The target was a DUF4296 domain-containing protein from Cytophagales.

Target sequence: MRTIKWAVMLIFLSCNENSKPPKDILGREKMAEILADIHMAESRVSKMNLRSMDSSVVVFSKLQQDIWAKYEVDSSLYNKSYSYYASNPEAMNSLYEIVTQKLEKTDTTSVKQ

Starting nanobody (both chains numbered sequentially): QVQLVESGGGLVQAGGSLRLSCAASESISRGTIMGWFRQAPGPEREFVATIRVVLGTTYYRNSVKGRFTISRDNAKNTVYLQMNNMKPEDTAVYYCAATVGSFLFNLDSFEYWGQGTQVTVSS

Here is the predicted structure of the unmutated complex.
């Protein structure tokens, strides 16, 4: 007689993966730094009141390349990392708490969280 | 699955105003961008306005800038499009859309869409 019930039960016990992102994507703190810079660039371009959508895309694309260079990342790593957070709502909400805090620090000099 | 429900469409005279609403059926993630697109007779759906729902950063198609205002009510999971000084070329089906996309200016990645609401501007 063979009993295979135990192997199935052991597989169920390893379903706790919400605490950390996969190793080959950007961690929450670094991702939040990059996103804060992206959002500042978006706000800057939005306020430029450029004559065309194509001009706004071109200007933003240049700022985005500067952000990639600053953090030593490429679009592939960023997009893969963003897809992880976008597909995991709890991770995305936790990430955006950090992003919001970073943007608030940029806007005020006296408030810390 | 998030559902988007538009309301507020209808018939308006040139120079008039309409306000569109888009309610999301449930709370959406903080990374969400919401926006309005429109389809006139012809092949192309065109961007009208987008907003980052948490941060409030907006972006407009140039032909509507100064006439249209996108806004949101965070407590109601709702975005609005206030359309003033309307012109016959604004006639279209207006769609609400949402994405957890990474960039305000990348308009190709919206994954949630409403059913659309007709807006007709008579001359």
């Amino acid at each position: 007689m063979r009993t295979i019930k135990w192997a199935v039960m052991l597989i169920f016990l390893s379903c706790n993966e919400n605490s950390k992102p996969p190793k080959d994507i950007l961690g929450r703190e670094k991702m939040a730094e990059i996103l804060a810079d992206i959002h500042m660039a978006e706000s800057r371009v939005s306020k430029m009141n450029l004559r065309s959508m194509d001009s706004s895309v071109v200007v933003f694309s240049k700022l985005q390349q500067d952000i990639w260079a600053k953090y030593e990342v490429d679009s592939s790593l960023y997009n893969k990392s963003y897809s992880y957070y976008a597909s995991n709502p709890e991770a995305m909400n936790s990430l955006y708490e950090i992003v919001t805090q970073k943007l608030e620090k940029t806007d005020t000099t006296s408030v810390k969280q | 699955q998030v559902q988007l429900v538009e309301s507020g469409g209808g018939l308006v005279q040139a120079g008039g105003s309409l306000r569109l609403s888009c309610a999301a059926s449930e709370s959406i993630s903080r990374g969400t961008i919401m926006g309005w697109f429109r389809q006139a007779p012809g092949p192309e759906r065109e961007f009208v306005a987008t907003i980052r729902v948490v941060l409030g950063t907006t972006y407009y198609r140039n032909s509507v800038k100064g006439r249209f205002t996108i806004s949101r009510d965070n407590a109601k999971n709702t975005v609005y499009l206030q359309m003033n000084n309307m012109k016959p070329e604004d006639t279209a089906v207006y769609y609400c859309a949402a994405t957890v996309g990474s960039f305000l200016f990348n308009l190709d990645s919206f994954e949630y869409w409403g059913q659309g609401t007709q807006v007709t501007v008579s001359s």

All structures and binding effects described here were computed, and none was measured.

## Design 1: T57I

The binder with T57I, in CDR2, was predicted to bind more avidly than the starting design. Thr57 had rested against the target's Ser43, and isoleucine reached His39 as well, although the binder's Phe47 lost contact with target Met53. The larger, nonpolar side chain probably covered this helical surface more fully. This design became the current lead.

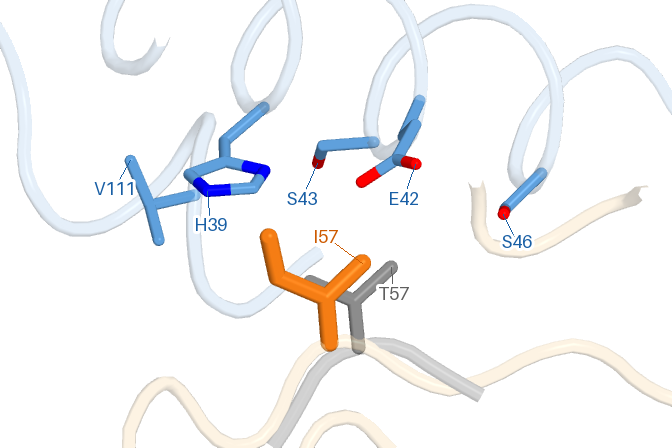
T57I near target His39 and Ser43, with the old side chain in gray, the new one in orange and target residues in blue. The close-ups each come from a single predicted structure, whose polar contacts are dashed; the description keeps to bonds found in a majority of the models.

## Design 2: S102Q

The S102Q variant, built from the current lead, was predicted to be neither a stronger nor a weaker binder. Ser102, in CDR3, had lain against the target's Tyr78 and Tyr82, whereas glutamine touched only Tyr82. The longer polar side chain was accommodated but formed no hydrogen bond, and the lead was unchanged.

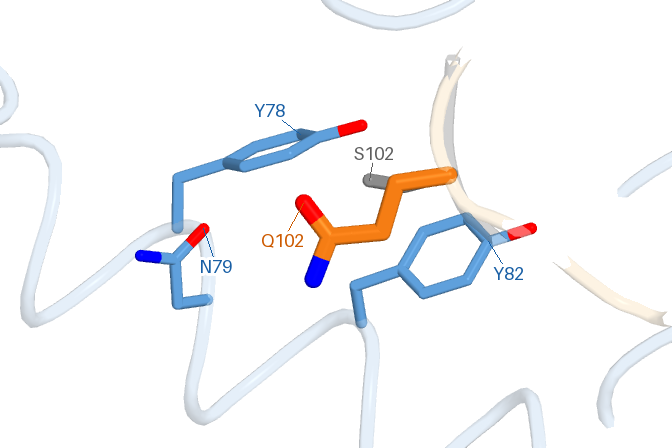
S102Q beside target Tyr78, Asn79 and Tyr82.

## Design 3: L104V and F105T

Together, L104V and F105T in CDR3 greatly weakened the predicted interaction. Leu104 had contacted the target's Glu42 and hydrogen-bonded to it through the backbone, while Phe105 had spanned target Glu42, Val45, Ser56 and Phe60. Valine made no stable contact, threonine only grazed target Met53, and the binder's Tyr59 lost its hydrogen bond to target Ser56. The smaller side chains probably left the interface underfilled. Neither was kept.

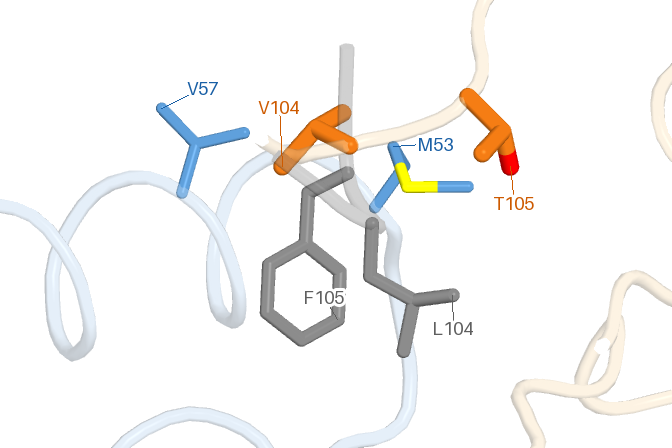
L104V and F105T near target Met53 and Val57, with the old binder superimposed on the new pose.

## Design 4: D108E

With D108E, the modelled binder held the target about as firmly as the current lead did. Neither aspartate nor glutamate at this CDR3 position made lasting contact with the target, so lengthening the acidic side chain had little to act on. The binder's Phe47 regained contact with target Met53, without evident benefit, and Asp108 was retained.

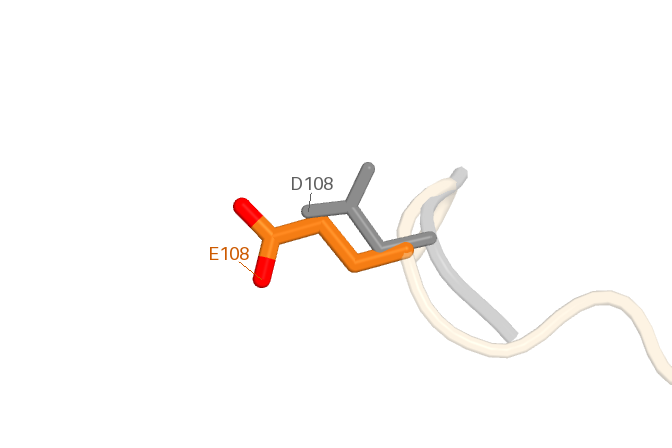
D108E, with no target residue close enough to be drawn.

## Design 5: N106P

For predicted binding, N106P was beneficial. Asn106, in CDR3, had made no persistent contact, but proline settled against the target's Met53. The binder's Leu107 moved from Met53 to target Val57, and its Ser29 gained contacts with target Pro89 and Met92, although a few others were lost. Proline offered a nonpolar surface suited to methionine and may also have stiffened the loop. This design, carrying T57I and N106P, became the current lead.

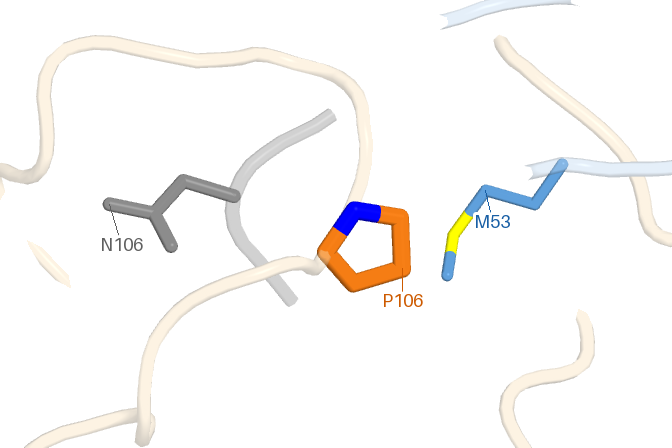
N106P beside target Met53, with the old binder superimposed on the new pose.

## Design 6: F105V

F105V gave a much worse predicted binder. Where the phenyl ring had covered the target's Glu42, Val45, Ser56 and Phe60, valine merely brushed Met53. The pose shifted, and the backbone hydrogen bond from binder Val100 to target Tyr82 disappeared. Since valine is also nonpolar, the loss suggested that this site required size as well as hydrophobicity. The mutation was discarded.

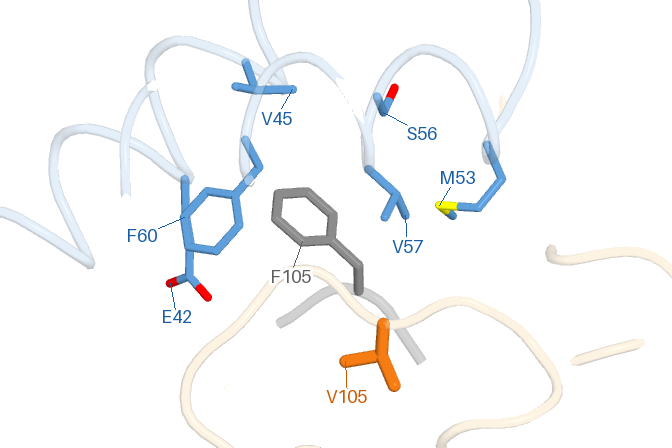
F105V among target Glu42, Val45, Met53, Ser56 and Phe60.

## Design 7: G31M and S102M

The binder with G31M and S102M was expected to bind far less avidly than the current lead. Gly31, in CDR1, had lightly touched the target's Tyr82, Met92 and Tyr96, and Ser102 had rested on Tyr82. The mutant could not be placed reliably on the target, so its contacts were unknown. Crowding at the former glycine was plausible, but could not be separated from the effect of S102M. Both were dropped.

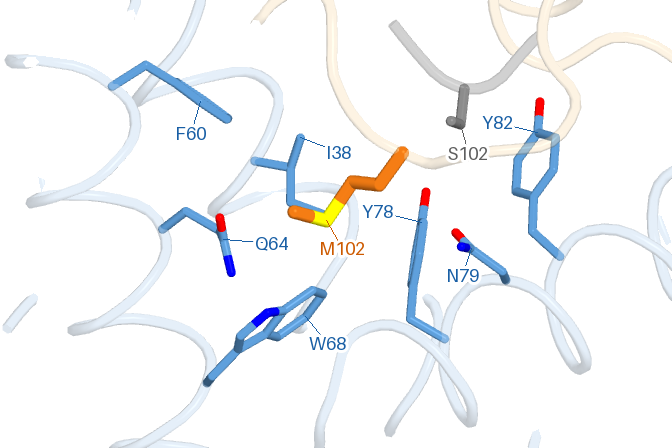
S102M with nearby target residues, including Tyr78, Asn79 and Tyr82.

## Design 8: F105L

Made from the current lead, the F105L variant was the weaker binder in the prediction. Leucine preserved the contacts with the target's Ser56 and Phe60 and added Val57, but no longer reached Glu42 or Val45. The penalty was smaller than with valine, consistent with leucine filling more of the space left by the ring. Phe105 was retained.

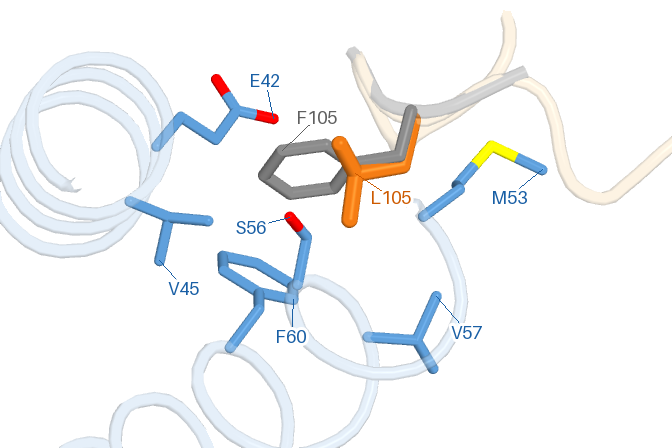
F105L among target Glu42, Val45, Ser56, Val57 and Phe60.

## Design 9: S102G and L104P

The combination of S102G and L104P severely weakened the computed interaction. Glycine gave up the contact with the target's Tyr82. Proline, which has no amide hydrogen to donate, lost the backbone hydrogen bond to target Glu42 and scarcely met that residue. The pose moved, and the binder's Arg52 and Tyr59 lost their hydrogen bonds to target His39 and Ser56, respectively. Either mutation could have distorted CDR3, and neither was adopted.

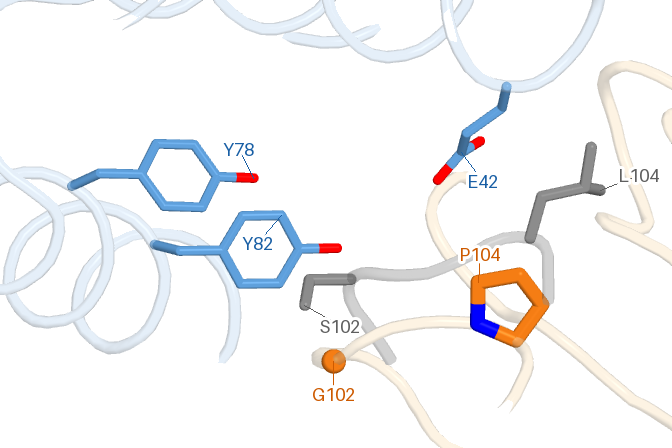
S102G and L104P near target Glu42, Tyr78 and Tyr82.

## Design 10: R30P and F105L

With R30P and F105L, the binder was predicted to hold the target less firmly. Arg30, in CDR1, had formed a salt bridge with the target's Glu97 and a backbone hydrogen bond to Asn93. Proline made neither, though it lay against target Met92, Asn93 and Tyr96. Leu105 again fell short of target Glu42 and Val45. Because F105L was unfavorable alone, the cost of R30P remained uncertain. The lead was unchanged.

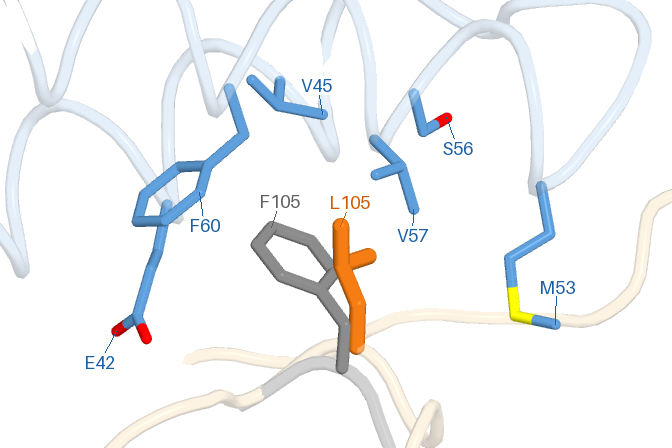
F105L with target Glu42, Val45, Ser56, Val57 and Phe60.

## Design 11: R30K and L55Y

Pairing R30K with L55Y was very harmful to predicted binding. Lysine kept the backbone hydrogen bond to the target's Asn93 but made no salt bridge with Glu97. In CDR2, Leu55 had contacted target His39 and Leu103; tyrosine extended this to Tyr96, Val99 and Thr100, hydrogen-bonding to the last. The binder's Ser29 meanwhile left target Pro89 and Met92. The contacts did not clearly explain so large a loss, and the pair was set aside.

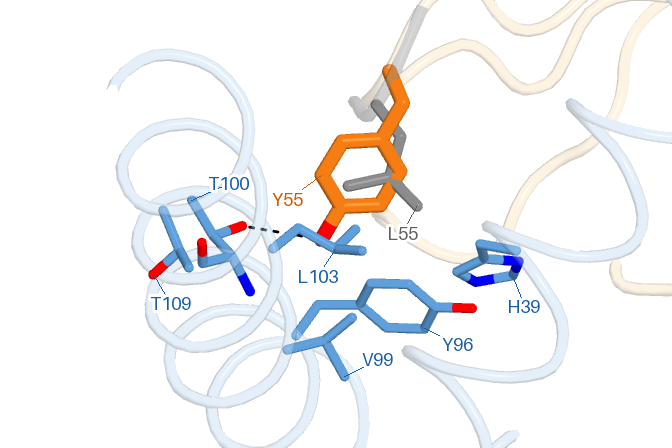
L55Y among target His39, Tyr96, Val99, Thr100 and Leu103.

## Design 12: G56Y and L104T

G56Y with L104T yielded a far worse binder in the model. Position 56, in CDR2, did not engage the target as either glycine or tyrosine. Thr104 kept the backbone hydrogen bond to the target's Glu42 and replaced leucine's packing with a side-chain hydrogen bond, while binder Pro106 and Leu107 left target Met53 and Val57. Either the lost nonpolar bulk or strain from replacing glycine could have been responsible. Neither mutation was carried forward.

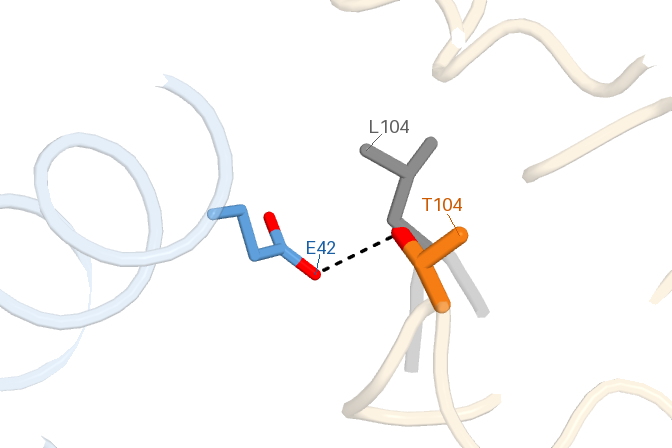
L104T beside target Glu42.

## Design 13: F103R

The binder with F103R was expected to bind less avidly than the current lead. Phe103, in CDR3, had rested against the target's Phe60 and Gln64. Arginine lost both contacts and only skimmed target Glu42, forming no salt bridge despite the opposite charge. A flexible cation was apparently a poor substitute for an aromatic ring here, and Phe103 stayed.

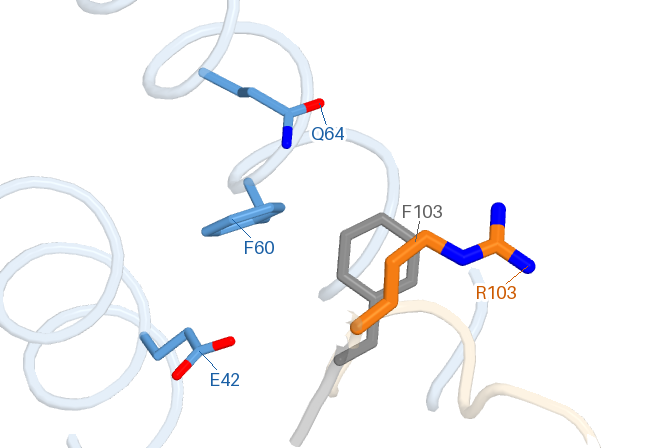
F103R near target Glu42, Phe60 and Gln64.

## Design 14: R30K and S102Q

The variant combining R30K and S102Q was predicted to be a stronger binder than the current lead. Lys30 preserved both the backbone hydrogen bond to the target's Asn93 and the salt bridge with Glu97. Gln102 stayed against target Tyr82 and now hydrogen-bonded to Asn79. That bond may have helped, but S102Q had been neutral in an earlier background and R30K was never tested alone, so neither could be credited separately. Both entered the current lead.

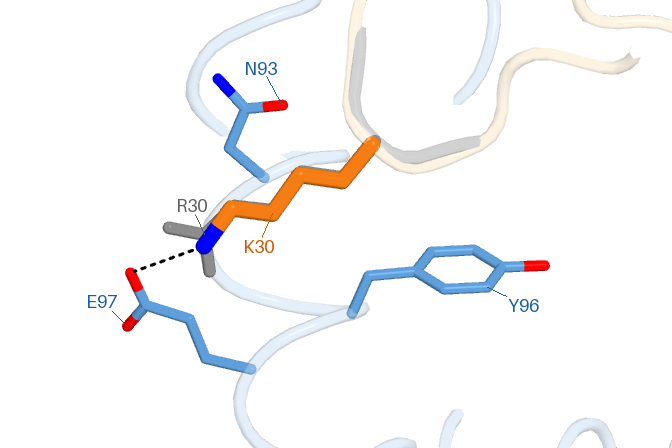
R30K beside target Asn93, Tyr96 and Glu97.

## Design 15: G31P and L55M

Introducing G31P and L55M sharply weakened the predicted interaction. Proline lost the light contacts of Gly31, and the neighboring Lys30 lost its backbone hydrogen bond to the target's Asn93. Met55 kept target His39 and Leu103 and added Tyr96. This pattern pointed to a disturbed CDR1 backbone, although a cost from methionine could not be excluded. Both mutations were discarded.

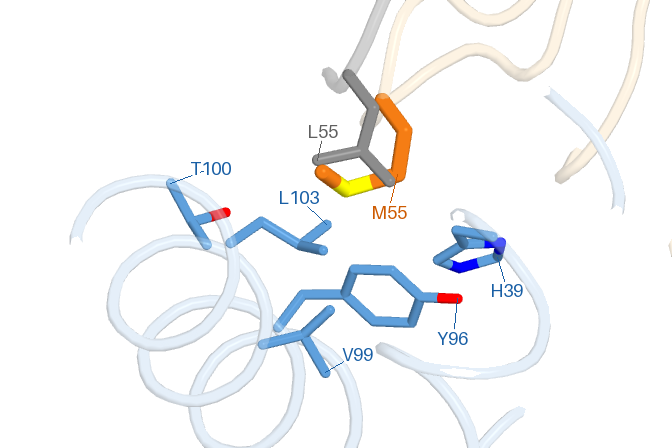
L55M among target His39, Tyr96 and Leu103.

## Design 16: R52F and Y59L

With R52F and Y59L in CDR2, the binder was computed to hold the target far less firmly. Arg52 had hydrogen-bonded to the target's His39 and formed a salt bridge with Glu42. Tyr59 had lain along target Ser46, Met53 and Ser56, hydrogen-bonding to Ser56. No dependable pose emerged for the mutant, perhaps because neither nonpolar replacement could make those polar bonds. The lead was unchanged.

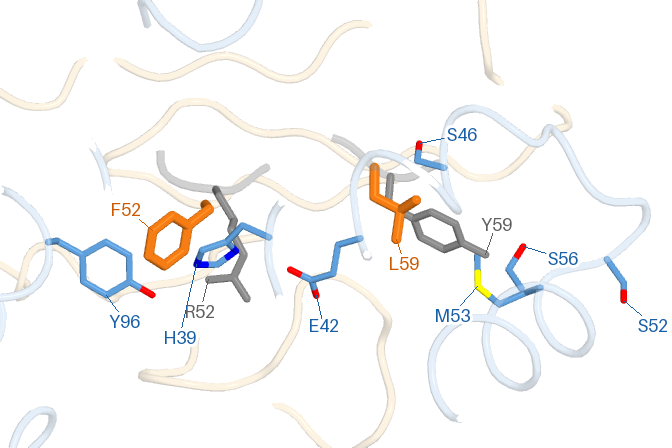
R52F and Y59L with target His39, Glu42, Ser46, Met53 and Ser56.

## Design 17: S29A

S29A, in CDR1, was detrimental to predicted binding. Serine had sat against the target's Pro89 and Met92, whereas alanine made only glancing contact with Asn93. Serine had formed no hydrogen bond to the target, so its hydroxyl may have served to fill space or position the loop. Ser29 was kept.

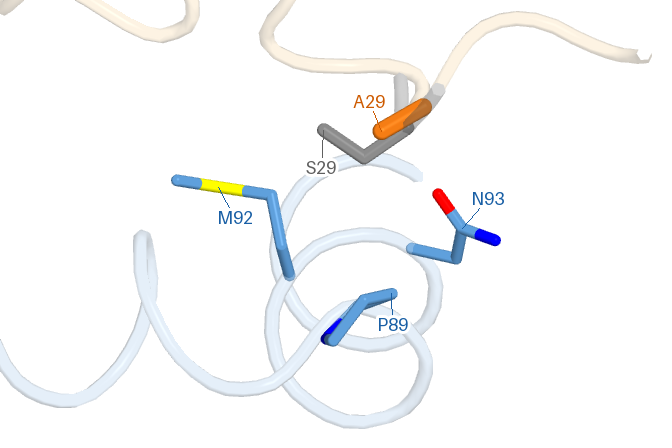
S29A near target Pro89, Met92 and Asn93.

## Design 18: K30I

K30I produced a much worse predicted binder. Isoleucine lay against the target's Met92 and Tyr96 but lost the salt bridge with Glu97 and the backbone hydrogen bond to Asn93. The binder's Arg52 also lost its hydrogen bond to target His39. Nonpolar packing apparently could not replace a long, positively charged side chain here, and Lys30 was retained.

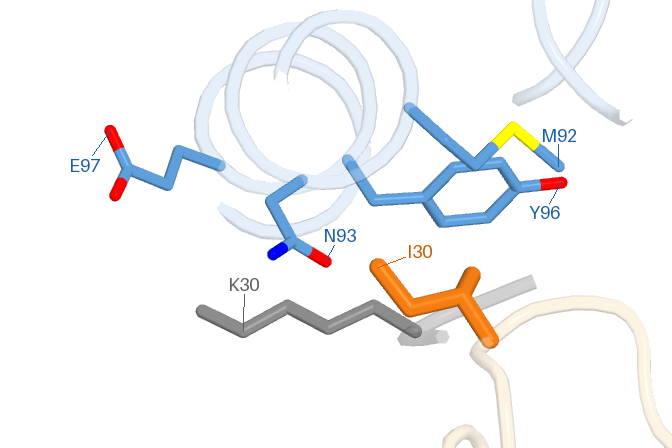
K30I among target Met92, Asn93, Tyr96 and Glu97.

## The final design and the target's preferences

The best design overall was design 14, carrying R30K, T57I, S102Q and N106P. It had a confidently modelled interface and was predicted to bind far better than the starting nanobody.

Final sequence: QVQLVESGGGLVQAGGSLRLSCAASESISKGTIMGWFRQAPGPEREFVATIRVVLGITYYRNSVKGRFTISRDNAKNTVYLQMNNMKPEDTAVYYCAATVGQFLFPLDSFEYWGQGTQVTVSS

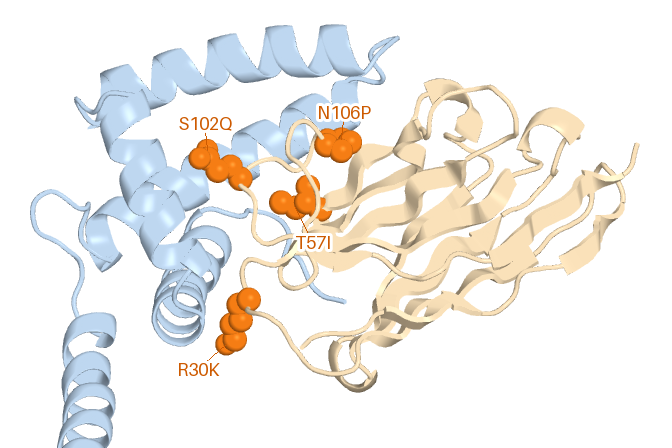
The final complex, with the target in pale blue, the binder in pale orange and side chains that differ from the start as orange spheres.

In CDR3, the predictions favored large nonpolar side chains: Phe105 across the target's Glu42, Val45, Met53, Ser56 and Phe60, and Phe103 against target Phe60. Proline at binder position 106 suited target Met53, and isoleucine at position 57 suited target His39 and Ser43. Leu104, at target Glu42, appeared worth preserving, though it was only changed in pairs.

Around these, the predictions favored polar partners: lysine or arginine at binder position 30 for target Glu97, serine at 29 beside target Pro89 and Met92, and serine or glutamine at 102 against target Tyr82. On evidence from a paired mutation, they also favored keeping Arg52 for target His39 and Glu42, and Tyr59 for target Ser56.

The changes to avoid were shrinking Phe105, placing arginine at 103, removing the hydroxyl at 29 and making position 30 nonpolar. Designs that replaced the binder's Gly31, Leu55 or Gly56 also fared poorly, always alongside a second mutation. Added contacts alone did not ensure better predicted binding; the favored designs gained theirs while keeping Phe105 in place and the salt bridge to target Glu97 intact.